Client: The target is myoferlin, isoform 4, from Tetrapoda, possibly just one domain: MLRVIVESASNIPKTKFGKPDPIVSVIFKDEKKKTKKVDNELNPVWNEILEFDLRGIPLDFSSSLGIIVKDFETIGQNKLIGTATVALKDLTGDQSRSLPYKLISLLNEKGQDTGATIDLVIGYDPPSAPHPNDLSGPSVPGMGGKLTLLKAQPPPGGGC
The starting minibinder is: MSREELKKRFFRILNSILKALIIAQEDGDKKLTQALIALAIKHDDFFDENFYDEKEKKKKKSQ

Computed backbone of the complex, before any changes:
């Protein structure tokens, strides 16, 4: 399980209409999940939990979150406030971890720092379930022990 | 292709753009970083307009 707590953002720029109504989208693999909007806030607080099912696949060093913050518009497309990407490599491992990700800079469409930041807490519970069909993993201990520095042996063939 | 699978493929593409964005940022390639951010935003806007109706949440609940 990957749990993303979207805590708050700070210093969101004003719009021409005053204060935005910020919504956060979080992208992980083939999913996008969103917070509710917060009306008229330059320093919004969501404290929303967005959960992503790992489907038995642990995080790796290339794992990342995409963060897109938009101003909700009743008419037309929501307008970009800023975007960020978060590498998840510090959460990798075989133990459950929860780490704060504070003051993550939001960039505009030109890649410029907007001055706005977002605070997250990201929790990771590694998949711990063994293979149900892997009765003894190395059903052949010699195979599980791999090729000891012995000379190349014939393929073990169908002795099994 | 089901509409649900099409959404998943769309988000896989977005995720790939965002992963490339991380690499461009780490390399200090400002021009590529800007281009990838613009591409990611365009991609997400297209999705919201055509597949994931942001206004649907408003219509379905607030009324």
């Amino acid at each position: 399980m990957l749990r993303v707590i979207v805590e708050s953002a700070s210093n969101i720029p004003k719009t021409k209409f005053g204060k935005p109504d910020p919504i956060v989208s979080v992208i992980f693999k083939d999913e996008k999940k969103k917070t509710k909007k917060v009306d008229n806030e330059l320093n919004p607080v969501w404290n929303e939990i967005l959960e992503f099912d790992l489907r038995g696949i642990p995080l790796d060093f290339s794992s990342s979150l995409g963060i897109i913050v938009k101003d909700f518009e009743t008419i037309g497309q929501n307008k970009l406030i800023g975007t960020a990407t978060v590498a998840l490599k510090d959460l990798t491992g075989d133990q459950s971890r929860s780490l704060p990700y504070k003051l993550i800079s939001l960039l505009n469409e030109k890649g410029q720092d907007t001055g706005a930041t977002i605070d997250l807490v990201i929790g990771y519970d590694p998949p711990s379930a063994p293979h149900p069909n892997d009765l003894s993993g190395p059903s052949v201990p010699g195979m599980g022990g791999k090729l000891t520095l012995l000379k190349a042996q014939p393929p073990p063939g169908g002795g099994c | 292709m089901s509409r649900e699978e099409l959404k998943k493929r769309f988000f896989r593409i977005l995720n790939s753009i965002l992963k490339a964005l991380i690499i461009a940022q780490e390399d200090g390639d400002k021009k590529l970083t800007q281009a990838l951010i613009a591409l990611a935003i365009k991609h997400d806007d297209f999705f919201d307009e055509n597949f994931y109706d942001e206004k649907e949440k408003k219509k379905k609940k607030s009324q």

Consultant: All structures here, and every rise or fall in binding, are computational predictions that no measurement has confirmed.

Client: What happens with binder mutations Ile37 to His and Asp45 to Ser?

Consultant: Computed binding goes down sharply, so the starting design remains the parent sequence. In the second helix, Ile37 lay against the target's Leu107 and Glu109, while Asp45 formed a salt bridge with its Lys70 and a backbone hydrogen bond to its Gln77. Losing hydrophobic contact or charge could hurt, but the mutant cannot be placed reliably, leaving the cause uncertain.

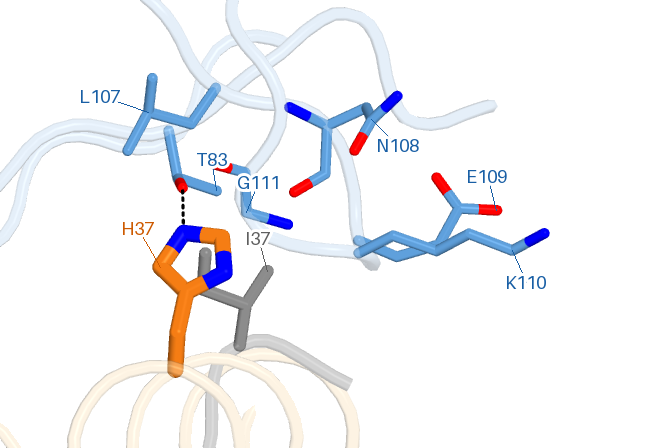
Ile37 to His near target Leu107 and Glu109, with the old side chain gray, the new one orange and target residues blue. The close-ups each come from a single predicted structure, whose polar contacts are dashed; some don't hold up in repeat predictions, and the text doesn't count them.

Client: And Lys8 to Arg with Leu18 to Met, in the first helix?

Consultant: The modelled interaction gets stronger, and this becomes the parent sequence. Arg8 still meets the target's Asp30, without Lys8's closeness to its like-charged Arg55. Flexible Met18 keeps target Thr85 and trades Ile27 for Gly66 and Ile68. Either less repulsion or a better fit could be responsible.

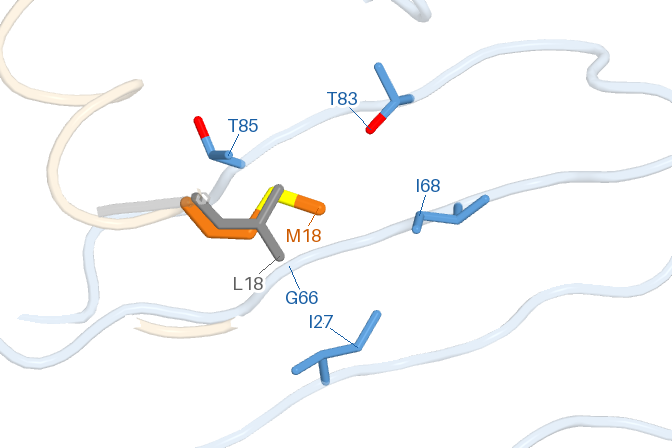
Leu18 to Met with target Ile27, Gly66, Ile68 and Thr85.

Client: What about Phe11 to Tyr with Asp44 to Ser?

Consultant: Predicted affinity falls steeply, and both are dropped. Tyr11 covers target Asp30, Glu31 and Lys32, as Phe did. Asp44 bridged target Lys32 and Lys70 and touched Ile68, whereas neutral Ser makes only faint contact. The lost charge is the likelier cause, though the two mutations aren't separated.

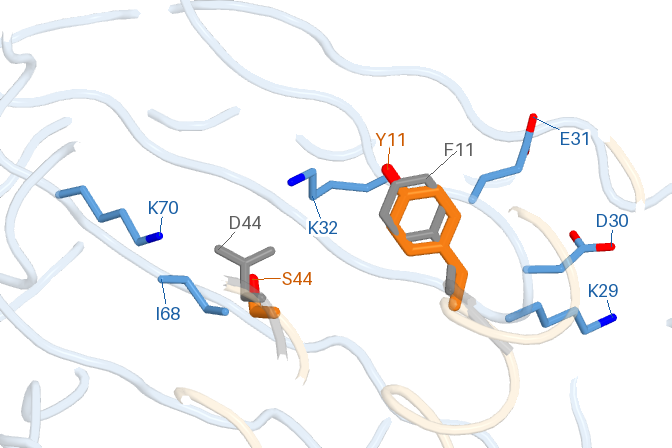
Phe11 to Tyr and Asp44 to Ser with target Asp30, Glu31, Lys32 and Lys70.

Client: How does Asn15 to Tyr with Gln34 to Asp fare?

Consultant: Computed binding holds about level, so the parent sequence stays. Tyr15 extends beyond target Lys29 to Ile27, Phe28 and Ser64, hydrogen bonding to the Ser64 backbone. Asp34 loses Gln's hydrogen bond to the target's Lys110 backbone. Gain and loss may cancel.

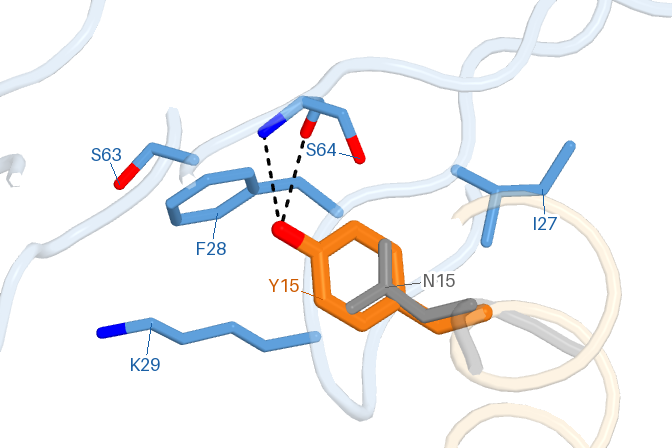
Asn15 to Tyr with target Ile27, Phe28, Lys29 and Ser64.

Client: Suppose Arg12 goes to Asn and Lys19 to Tyr?

Consultant: That design is inferior by the score and is set aside. Asn12 swaps a salt bridge with target Asp30 for hydrogen bonds to the Lys29 and Asp30 backbone. Tyr19 presses on target Ser62 and Ser64, which Lys only grazed. Binder Gln25 and Gln34 lose hydrogen bonds, perhaps because the ring disturbs the fit.

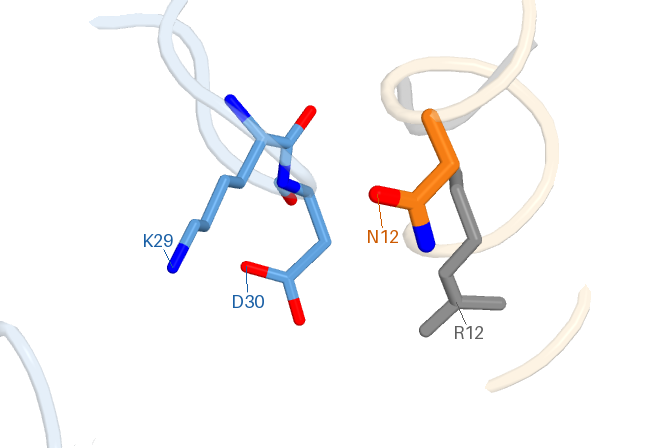
Arg12 to Asn beside target Lys29 and Asp30.

Client: What do Arg8 to Gln and Asp48 to Gly do?

Consultant: The predicted effect is negative, so neither is kept. Gln8 still touches target Asp30, but without a positive charge. Gly48 gives up salt bridges to target Lys32 and Lys70, and glycine also tends to loosen helices. Both mutations could contribute.

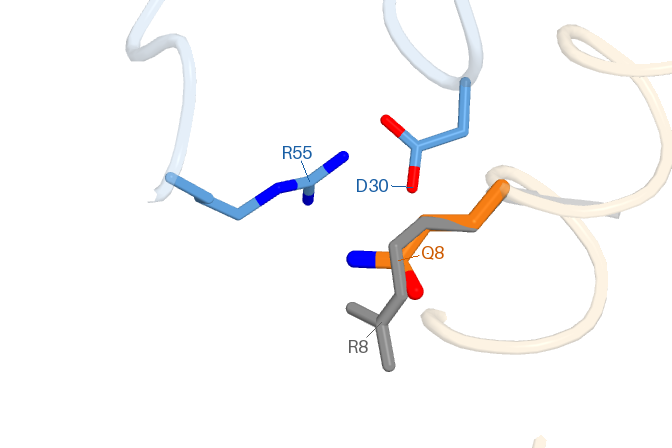
Arg8 to Gln with target Asp30 and Arg55.

Client: And Phe11 to Leu with Ala38 to Ser?

Consultant: Computed binding goes up, and both enter the parent sequence. Leu11 retains target Asp30, Glu31 and Lys32, while Ser38, like Ala, only skims target Glu109. Binder Phe47 now reaches target Lys32, and binder Asp48 gains a salt bridge to target Lys34. The smaller Leu may let the helices settle closer, though neither mutation is isolated.

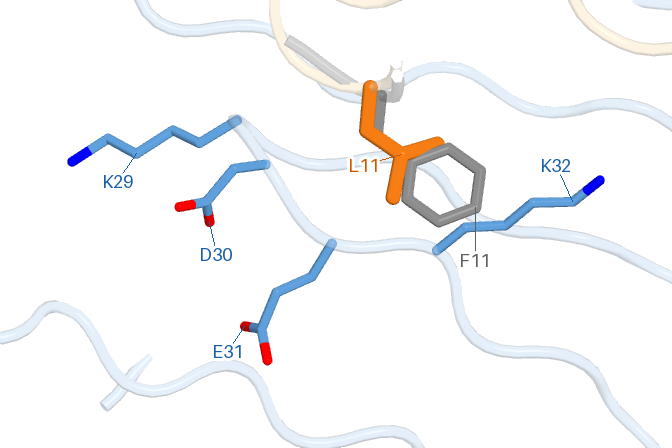
Phe11 to Leu against target Asp30, Glu31 and Lys32.

Client: What about Arg12 to Thr with Glu56 to Ser?

Consultant: Predicted affinity is essentially unchanged, and the parent sequence stands. Thr12 loses the salt bridge to target Asp30, suggesting that this pairing is dispensable. Position 56, in the third helix, has no lasting contact either way.

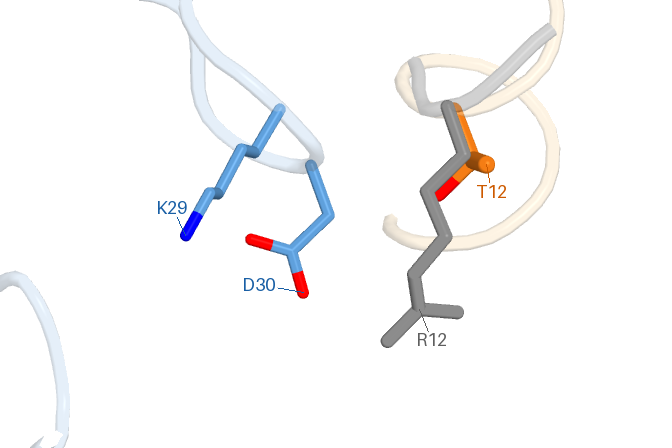
Arg12 to Thr near target Lys29 and Asp30.

Client: How about Ile41 to Leu with Asp44 to Gly?

Consultant: The modelled interaction gets weaker, so both are discarded. Leu41 adds target Ile68 and Glu109 to its Leu80 contact, but Gly44 abandons target Lys32 and Lys70. The binder shifts, and its Met18 and Leu21 leave target Thr85. Asp44 may help hold the whole arrangement.

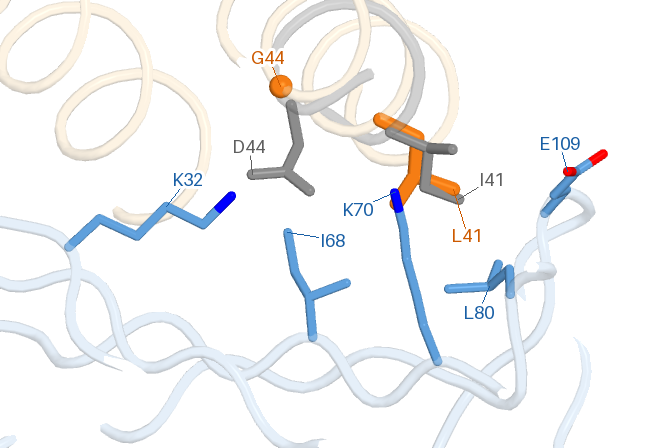
Ile41 to Leu and Asp44 to Gly with target Lys32, Ile68, Lys70 and Leu80.

Client: And Glu49 to Leu with Lys55 to Gln?

Consultant: The design ties by the score and isn't adopted. Leu49 cannot make Glu's hydrogen bond to target Gln77, apparently at little cost. Neither Lys nor Gln at 55 holds a steady contact here.

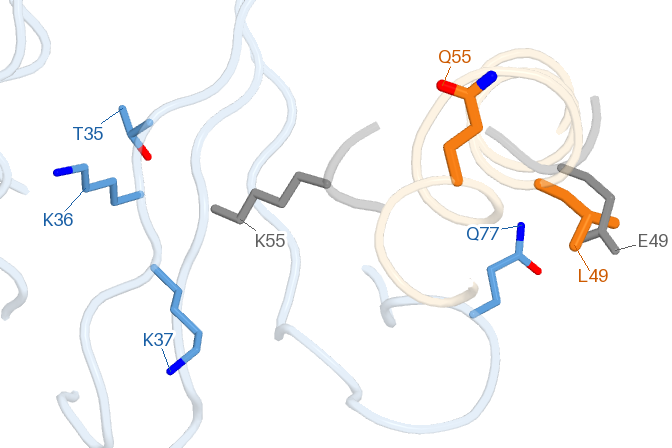
Glu49 to Leu and Lys55 to Gln, with target Lys36, Lys37 and Gln77.

Client: What comes of Lys19 to Ala with Ile22 to Glu?

Consultant: The predicted effect is neutral, leaving the parent sequence in place. Position 19 stays marginal, near target Ser64. Glu22 rests on target Thr85 and Ala87 as Ile did, presumably through its carbon chain.

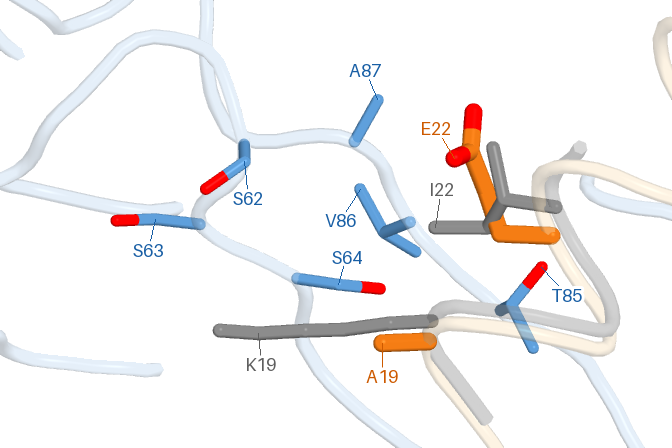
Ile22 to Glu and Lys19 to Ala with target Ser64, Thr85 and Ala87.

Client: And Asp44 to Tyr with Tyr52 to Asn?

Consultant: Predicted affinity falls, and the pair is dropped. Tyr44 touches target Ile27, Lys32, Ile68 and Lys70 and hydrogen bonds to Ser25, yet forms no salt bridges. Asn52, in a loop, loses Tyr's contact with target Lys34. That may matter too, but bulk seems a poor substitute for charge at 44.

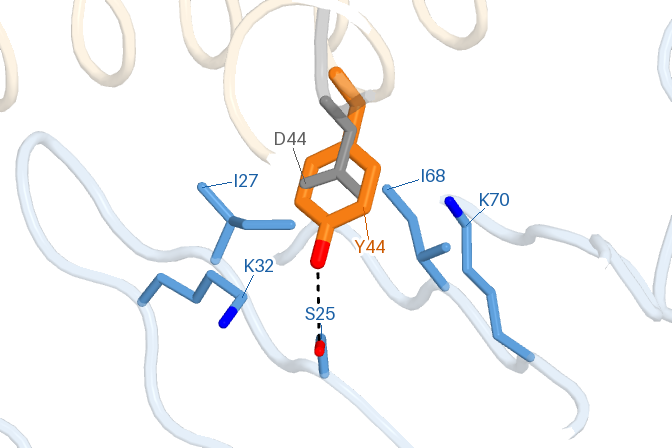
Asp44 to Tyr among target Ser25, Ile27, Lys32, Ile68 and Lys70.

Client: What about Arg12 to Ala with Lys59 to Asn?

Consultant: Computed binding hardly moves, so nothing carries forward. The salt bridge to target Asp30 again goes without evident penalty, and Asn59 gives up only fleeting contact with target Phe72 and Thr74.

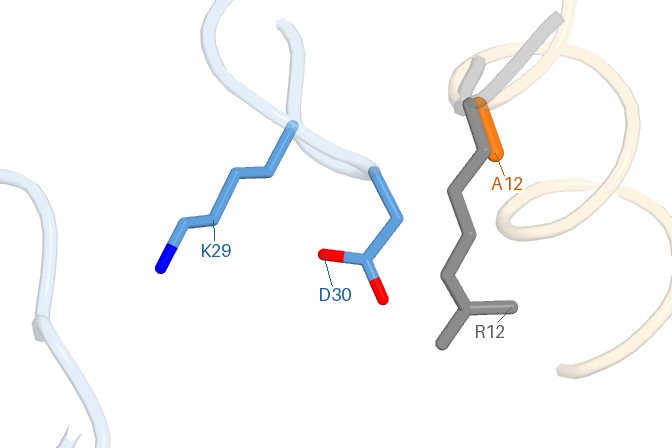
Arg12 to Ala near target Lys29 and Asp30.

Client: How does Ile22 to Leu with Gln34 to Lys compare?

Consultant: It is superior by the score and becomes the parent sequence. Leu22 keeps target Thr85 and Ala87, and binder Lys34 keeps target Lys110. Binder Lys19 gains a hydrogen bond to the target's Ser62 backbone, and binder Ile41 replaces Ile37 against target Thr83. These small changes don't clearly explain the gain, though Leu generally suits helices better than Ile.

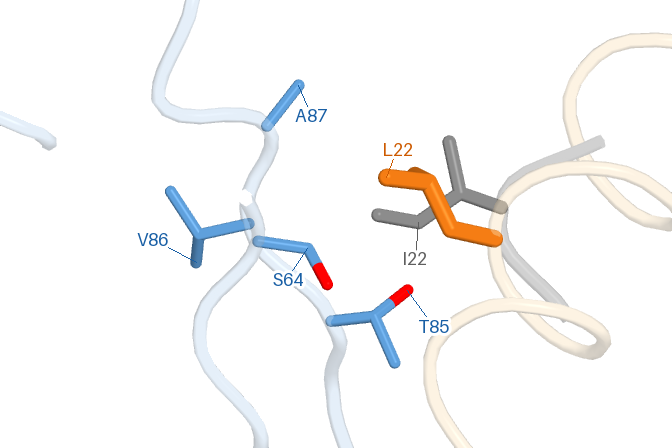
Ile22 to Leu over target Thr85 and Ala87.

Client: And Asn15 to Ser with Lys19 to Ala?

Consultant: The modelled interaction stays about as strong, and neither is retained. Ser15 preserves Asn's hydrogen bond to the target's Lys29 backbone. Ala19 loses the one to target Ser62, which therefore seems to matter little.

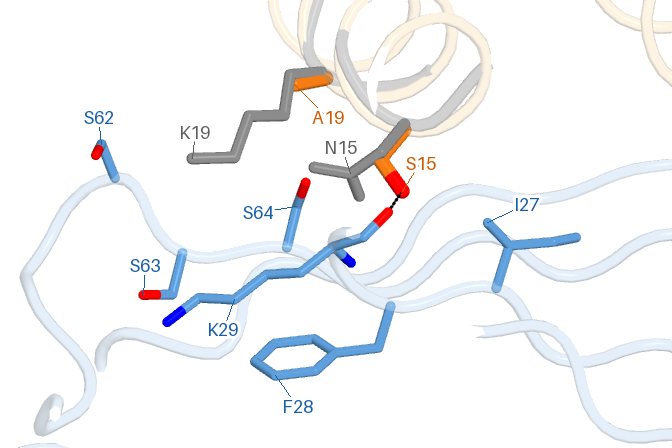
Asn15 to Ser and Lys19 to Ala with target Lys29, Ser62 and Ser64.

Client: What do Arg12 to Ser and Ile41 to Val do?

Consultant: Predicted affinity holds steady, as does the parent sequence. Ser12 forfeits the salt bridge to target Asp30. The shorter Val41 loses target Thr83 but keeps Leu80, which may be enough.

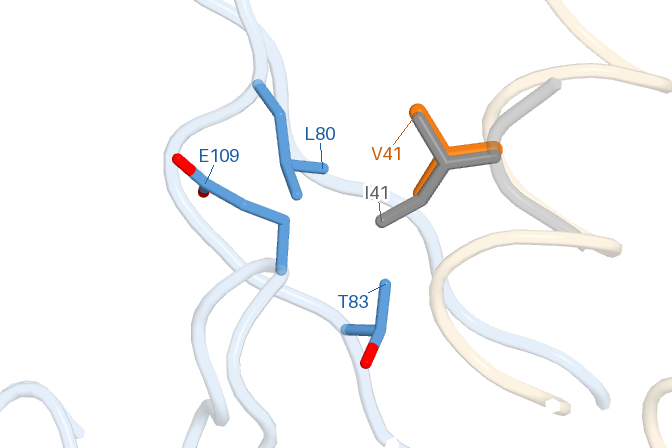
Ile41 to Val with target Leu80 and Thr83.

Client: And Asn15 to Ser with Phe47 to Asp?

Consultant: The predicted effect is negligible, so the pair isn't kept. Ser15 again bonds to the target's Lys29 backbone. Asp47 adds a salt bridge to target Lys32, which Phe only leaned on. Perhaps it adds little because binder Asp44 and Asp48 already pair with that lysine.

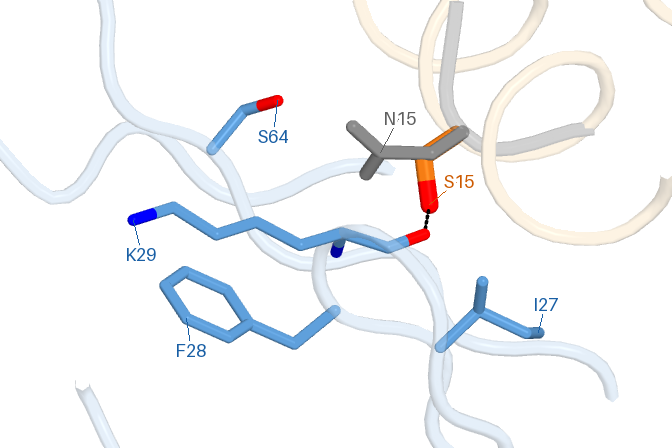
Asn15 to Ser with target Ile27, Phe28, Lys29 and Ser64.

Client: Which design is best overall?

Consultant: The one carrying Lys8 to Arg, Phe11 to Leu, Leu18 to Met, Ile22 to Leu, Gln34 to Lys and Ala38 to Ser. Its computed binding is far above the start's, and its interface is confidently predicted: MSREELKRRFLRILNSIMKALLIAQEDGDKKLTKALISLAIKHDDFFDENFYDEKEKKKKKSQ

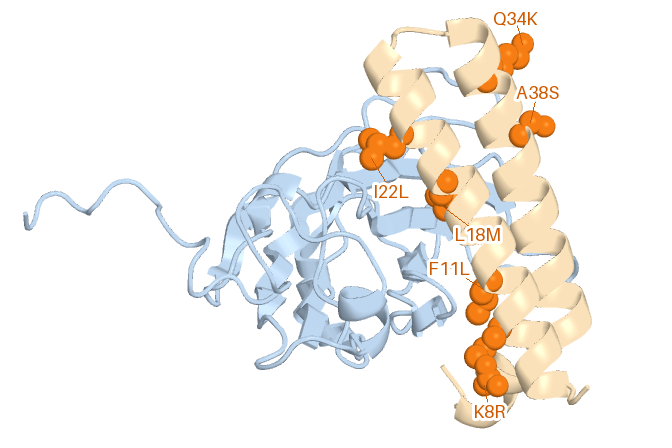
The final complex, with the target pale blue, the binder pale orange and side chains that differ from the start as orange spheres.

Client: So what does this target want from a binder?

Consultant: The predictions favor acidic side chains at binder positions 44, 45 and 48, facing target Lys70 and, for 44 and 48, Lys32. Every design that removes one is predicted to bind more weakly, although always alongside a second mutation.

They also favor mid-sized nonpolar side chains: binder Leu14 on target Ile27, Met18, Leu21 and Leu22 around target Thr85, Ile37 on target Leu107, and Ile or Val at 41 on target Leu80. The best design places Arg8 and Leu11 by target Asp30, and Gln25 hydrogen bonds to target Thr85.

Binder position 12 tolerates Thr, Ala or Ser, 15 tolerates Ser, and 19 tolerates Ala. Avoid trading the acidic cluster for glycine, serine or an aromatic ring, treat His37, Tyr11 and the pairing of Asn12 with Tyr19 cautiously, and don't assume that extra contacts mean stronger predicted binding.